Client: My target is a thioredoxin-dependent peroxiredoxin from Acidimicrobiia. What chemical problem does the site pose?

Consultant: It is a helical surface crowded with acidic side chains, with a small nonpolar patch among them. A binder has to accommodate both. Every structure and binding effect here is computed rather than measured.

Client: The target sequence is MLDVGERAPDFTLLDQQGKNQSLGDQLTLLYWYPKADTPGCVAQAQGLRDHIEVFDGFGCRVLGASFDPVEDLRAFADKYDLGFPLLSDLDRKVGVAYGVAGEDGTAAYANRIAYLISPQRQILATYVVDNPEMFAERVLDDLEEGLVDG

My starting design, a 93-residue minibinder, is SEEEDKEELRETLKGLEKIDPENPENYEEYAELLRKAMRFFRKNPKYREKISKLKLPIRKFIAAGKKPPSLDSSEKIQKFHKDLLEVLREILQ

Predicted complex (target, then binder):
Amino acid sequence: MLDVGERAPDFTLLDQQGKNQSLGDQLTLLYWYPKADTPGCVAQAQGLRDHIEVFDGFGCRVLGASFDPVEDLRAFADKYDLGFPLLSDLDRKVGVAYGVAGEDGTAAYANRIAYLISPQRQILATYVVDNPEMFAERVLDDLEEGLVDG
Amino acid sequence: SEEEDKEELRETLKGLEKIDPENPENYEEYAELLRKAMRFFRKNPKYREKISKLKLPIRKFIAAGKKPPSLDSSEKIQKFHKDLLEVLREILQ
């Protein structure tokens, strides 16, 4: 798992529409989840969907990532009307770089871990997500209080 | 302490009672008052249910900052403002 202040690894991954997605110059919430269309992953994605306009207001881009193939992510996004990119890390290389593939990088499913990443590619906050239903609100509380000033 | 938090909330309520949420000159001040109100509810979980239906509009105002909030209409903004004042007054009775 990466720590606050570390540089976020670069990546280029396909989203559910088959488009390449990379980190840009925008504040980004990158969250990892174990498997598309499972109860916790649905609850987490729905919370983000329901708050997506608020994230946009903070200038915060939302990206989800898992080890699922693109077609599974497309089905997941269509089923729950998810309008933000879901990234397919099929070979798990990006997940290993982000420390979400278990201690030795061999886990079949990504850990439920998220990163708030600055426009300069630094980790601003880390989240070990044990309550996926409330995840979106937890991140928004931090954004609303200011990550440095409160 | 809850008493200190309520005292801060009383000052926030006084500000909210004097402010027109639709005046663009007030957007930044309104967002700050709403941020203070949300801080109260984060520190005092027992009141969170009272604000639950207002949390999304509050977050939208805070995220908008100097820009107009995405609440769709003047009528919805005024109803939100009225409902917010009622909740805060109930807590502070």

How do they meet?

Consultant: Binder helices 2 and 4 face the target's Glu137, Asp141, Glu144 and Glu145. Helix 4 also reaches the target's Glu53 and the patch formed by Val54, Gly57 and Phe58. We compare each mutant with the working design, the best so far.

Client: I'm thinking about Arg59Gln for the binder. Worth it?

Consultant: Probably not; binding is predicted to fall sharply. Arg59, on helix 4, lies against the target's Val54 and Leu140 and forms salt bridges with Glu137, Asp141 and Glu144. The mutant has no reliable docking position, presumably because shorter, neutral glutamine cannot hold that acidic cluster.

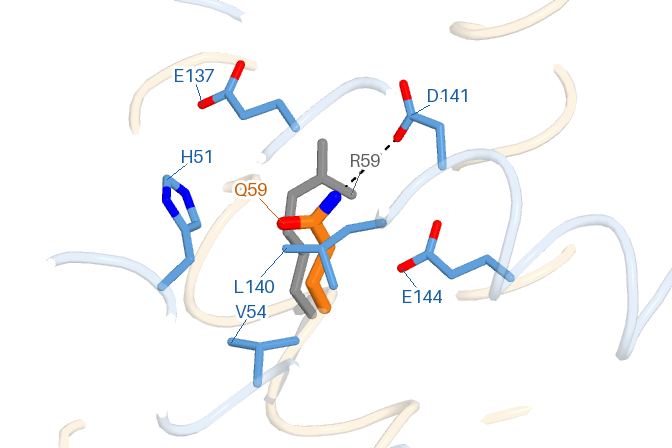
Arg59Gln near target Val54, Glu137, Leu140, Asp141 and Glu144, with the old side chain gray, the new one orange and target residues blue. Each close-up shows one of several predicted models, with close polar atoms joined by dashes; the text goes by what most predictions agree on, which may be fewer bonds.

Client: What happens to affinity with Lys55Ile?

Consultant: Predicted affinity holds steady. Lys55, on helix 4, pairs with the target's Glu137, which isoleucine only grazes. The binder's Arg48 picks up a salt bridge to that glutamate and may compensate. We keep the lysine.

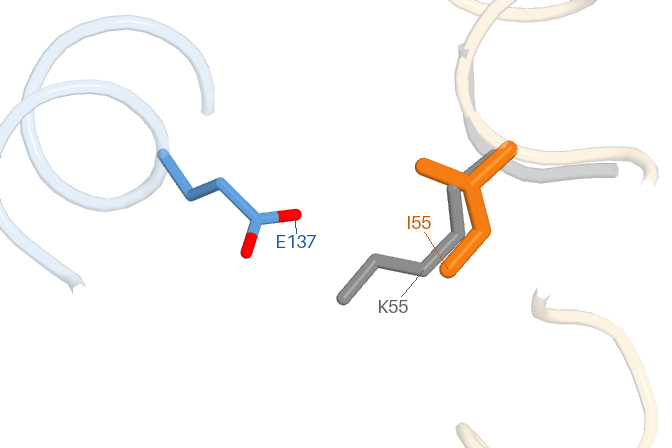
Lys55Ile beside target Glu137.

Client: Would Arg42Ile with Ala63Asn improve, impair or maintain binding?

Consultant: The prediction is severe impairment, with no dependable complex. Arg42, on helix 2, forms salt bridges with the target's Asp141, Glu144 and Glu145, while Ala63, on helix 4, nestles against Val54, Gly57 and Phe58. The pair removes a charge from the acidic region and puts a polar group on the nonpolar patch; either could hurt.

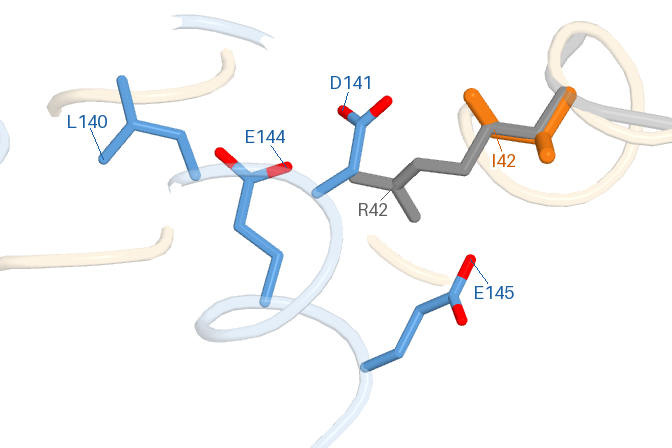
Arg42Ile, overlaid on the earlier design's pose, near target Asp141, Glu144 and Glu145.

Client: Were the binder to carry Arg42Asn alone, how would it fare?

Consultant: Worse than the working design, by prediction. Asparagine keeps no lasting contact with the target, so the salt bridges and the packing against Asp141 and Glu145 disappear. This position appears to need arginine's reach, charge or both.

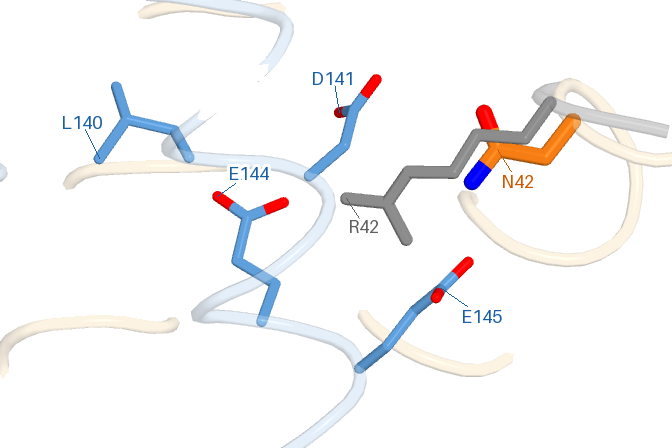
Arg42Asn facing target Asp141, Glu144 and Glu145.

Client: Is Lys60Leu an upgrade or a downgrade?

Consultant: A predicted upgrade. This helix 4 position trades a salt bridge with the target's Glu53 for packing against Glu53 and Val54, and the binder's Arg39 gains a salt bridge to Glu145. Exposed ion pairs compete with water, so covering nonpolar surface may be worth more here. This becomes the working design.

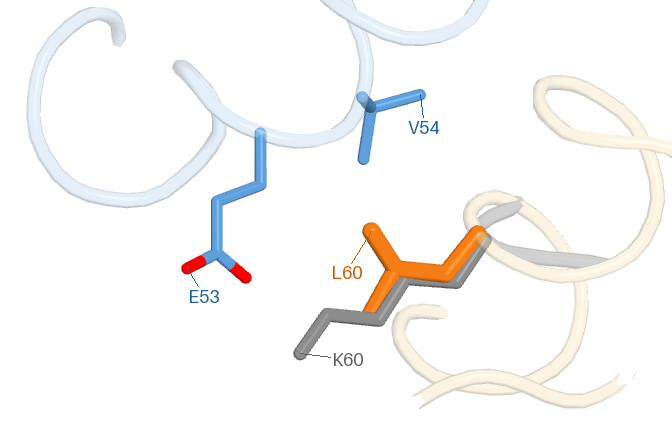
Lys60Leu beside target Glu53 and Val54.

Client: Do the binder substitutions Leu54Ile and Leu85Ile together tighten or loosen the complex?

Consultant: They tighten the modelled complex. Position 54 lies in a loop and 85 in helix 5, and neither engages the target before or after, so contacts don't explain the gain. Isoleucine's branching might adjust the binder's own packing. Both are carried forward.

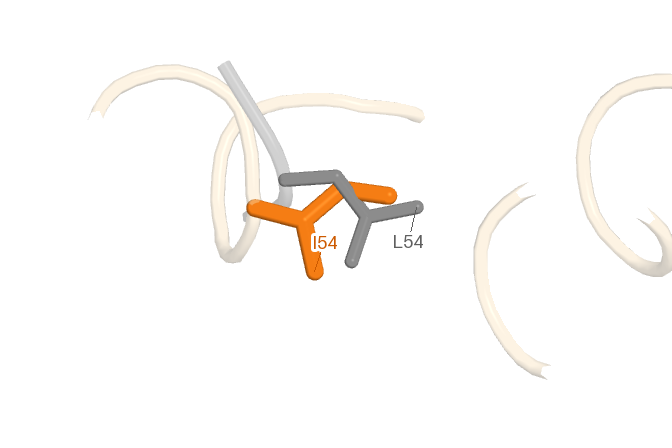
Leu54Ile in the binder, with no target residue close enough to show.

Client: Are Asn23Lys, Met38His and Lys53Pro worth making together?

Consultant: Probably, yes; a gain in binding is predicted. On helix 2, Met38 only brushes the target's Glu144, whereas histidine hydrogen-bonds to it. Binder positions 23 and 53 are in loops and hold no target contact either way. The new bond is a plausible cause, but the three are not separated. All join the working design.

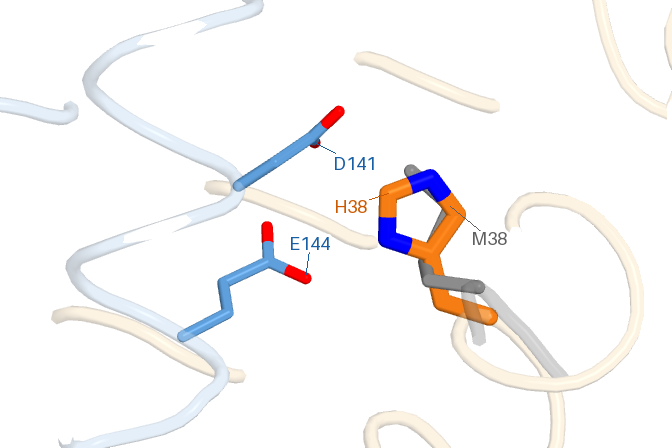
Met38His near target Asp141 and Glu144.

Client: What happens to affinity when I introduce His38Tyr, Leu56Phe and Ala64Asp?

Consultant: Predicted affinity falls steeply, and the binder's placement becomes uncertain. The histidine that bonds to the target's Glu144 is gone. On helix 4, Leu56 skims the target's Asp50, His51 and Val54, and Ala64 skims Gly57. Larger rings may fit poorly, and aspartate may be repelled by this acidic surface.

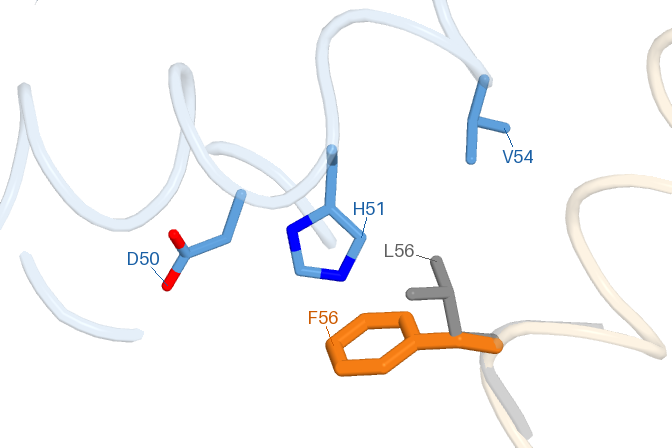
Leu56Phe, overlaid on the earlier design's pose, near target Asp50, His51 and Val54.

Client: What's your estimate for Leu56Asp, Ala63Met and Ala64Ser?

Consultant: They are expected to impair binding greatly. Asp56 does hydrogen-bond to the target's His51 and pack against it and Val54. But Met63 keeps only Gly57 and Phe58, losing Val54, and Ser64 loses the light touch on Gly57. The binder's Arg42 also stops packing against Asp141 and Glu145, and Arg59 against Glu137. The helices may be shifted, at a cost that the new bond cannot repay.

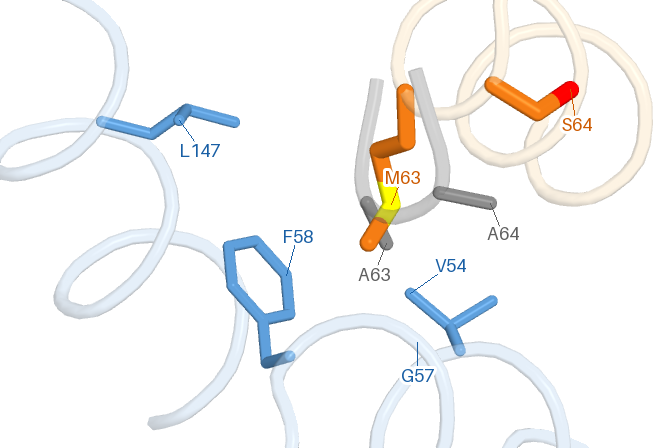
Ala63Met and Ala64Ser near target Val54, Gly57 and Phe58.

Client: How would a binder with Leu60Arg, Ala63Met and Ala64Glu fare?

Consultant: Likely far worse than the working design; no convincing complex is predicted. Charged residues replace the leucine on the target's Glu53 and Val54 and the alanine by Gly57, while position 63 grows. Glycine has no side chain and lets a helix approach closely, so added bulk could push the binder away.

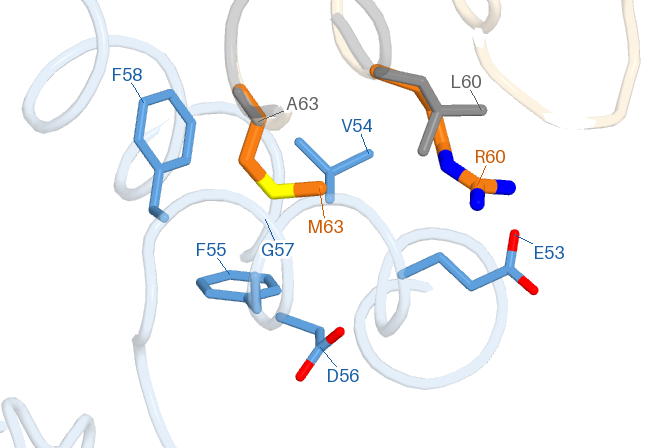
Ala63Met and Leu60Arg, overlaid on the earlier design's pose, near target Glu53, Val54, Gly57 and Phe58.

Client: Upgrade or downgrade for Arg59Lys, Ala63Glu and Ala64Ile?

Consultant: A large predicted downgrade, without a trustworthy binding arrangement. Lysine keeps the charge but lacks arginine's broad guanidinium group, which spans the target's Glu137, Asp141 and Glu144. Glutamate brings charge to the nonpolar patch, and isoleucine adds bulk by Gly57. We can't tell which matters most.

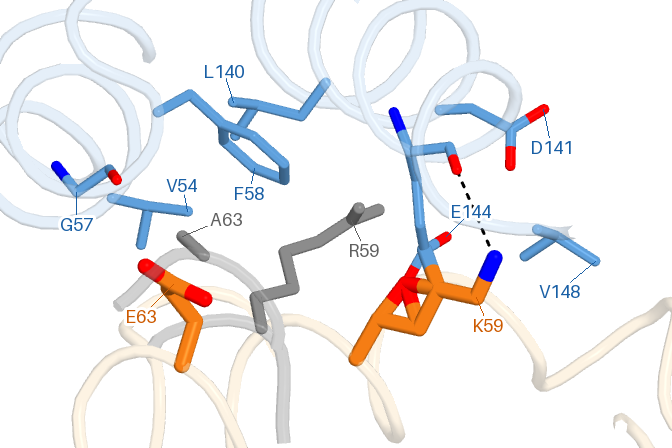
Arg59Lys and Ala63Glu near target Val54, Gly57, Phe58, Asp141 and Glu144.

Client: Do Leu84Ile and Glu86Lys tighten or loosen the complex?

Consultant: Neither; modelled binding is about the same. Both sit on binder helix 5, without persistent target contact before or after. Extra positive charge there seems to offer little, even with an acidic partner. We leave them out.

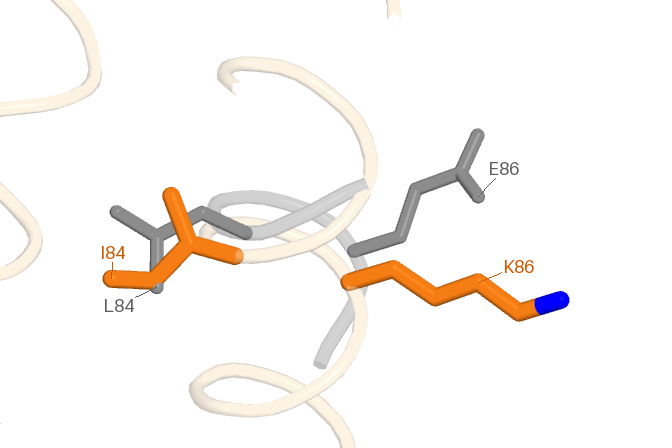
Leu84Ile and Glu86Lys in the binder, with no target residue near enough to show.

Client: I'm considering Arg39Tyr with Ile62Thr. Worth it?

Consultant: Probably not; a large loss is predicted, with no clear docking position. Arg39, on helix 2, now only grazes the target's Glu145, though its charge may still help. Ile62, on helix 4, rests against Glu144, and smaller, polar threonine would probably cover it less well. Either substitution could be responsible.

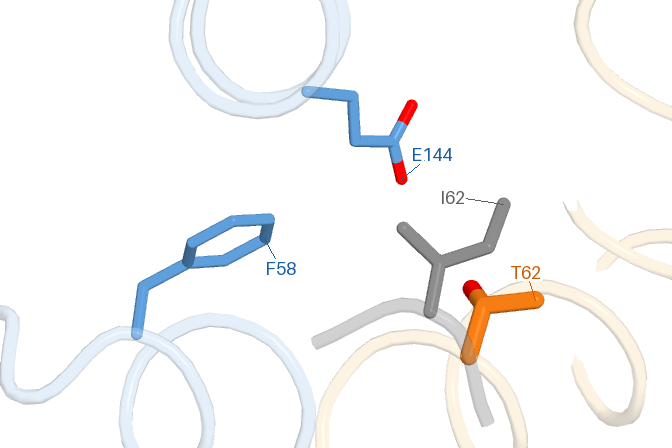
Ile62Thr near target Phe58 and Glu144.

Client: What happens to affinity with Arg39Phe, Arg42His and Arg59Ile?

Consultant: Predicted affinity drops heavily, and the model cannot place the binder with confidence. Three arginines facing the acidic cluster go at once, including Arg42, now paired with the target's Glu145, and Arg59 with its network of salt bridges. Histidine is mostly neutral and the other replacements are nonpolar, so the acids probably lack partners.

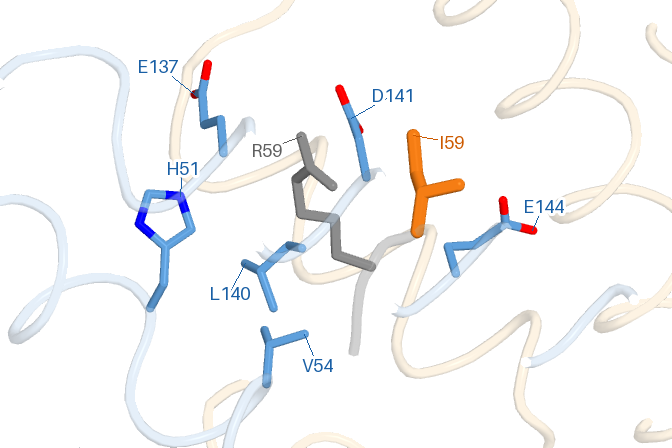
Arg59Ile near target Val54, Glu137, Leu140, Asp141 and Glu144.

Client: Do Arg42Met, Leu60Phe and Ala64Gly improve, impair or maintain binding?

Consultant: They likely impair it badly, as no credible complex is predicted. Methionine is long but cannot form a salt bridge with the target's Glu145. Phenylalanine may not fit where leucine meets Glu53 and Val54, and glycine may destabilize helix 4 beside the target's Gly57. Their separate effects are unknown.

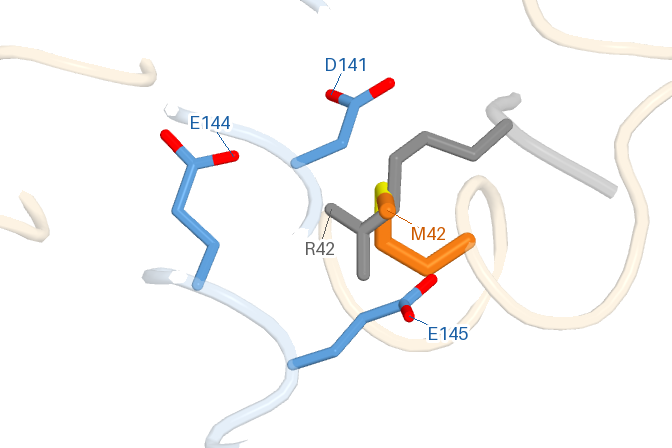
Arg42Met facing target Asp141, Glu144 and Glu145.

Client: Which design comes out best overall?

Consultant: The one carrying Asn23Lys, Met38His, Lys53Pro, Leu54Ile, Lys60Leu and Leu85Ile. It is predicted to bind far better than the start, with a confidently modelled interface.

Its sequence is SEEEDKEELRETLKGLEKIDPEKPENYEEYAELLRKAHRFFRKNPKYREKISPIKLPIRLFIAAGKKPPSLDSSEKIQKFHKDLIEVLREILQ

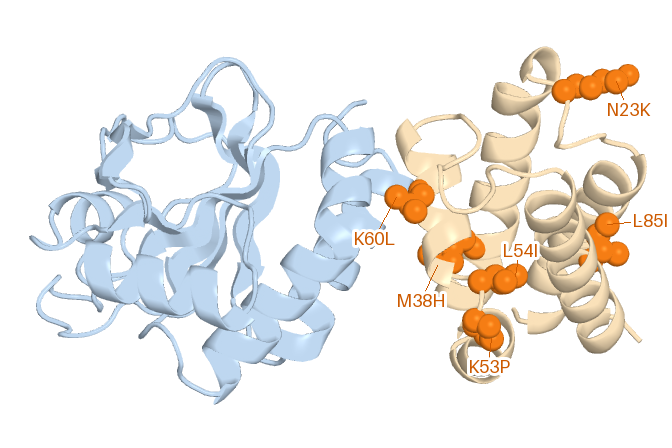
The whole final complex, with the target pale blue, the binder pale orange and side chains that differ from the start as orange spheres.

Client: So what does this target want from a binder?

Consultant: The predictions favor arginine at binder positions 59 and 42, reaching the target's Glu137, Asp141, Glu144 and Glu145. Replacing either alone weakens modelled binding, especially at 59, whereas Lys55 is replaceable. Beside the target's Glu144, the best design has a hydrogen-bonding histidine at 38 and a nonpolar isoleucine at 62, though neither is tested alone.

At the nonpolar patch, the predictions favor leucine over lysine at binder position 60, against the target's Glu53 and Val54, and small alanines at 63 and 64 near Gly57. Every mutant altering those alanines fares far worse, although each has other substitutions too. Avoid stripping positive charge from the middle of the acidic cluster, and be wary of bulk or negative charge where helix 4 meets the patch.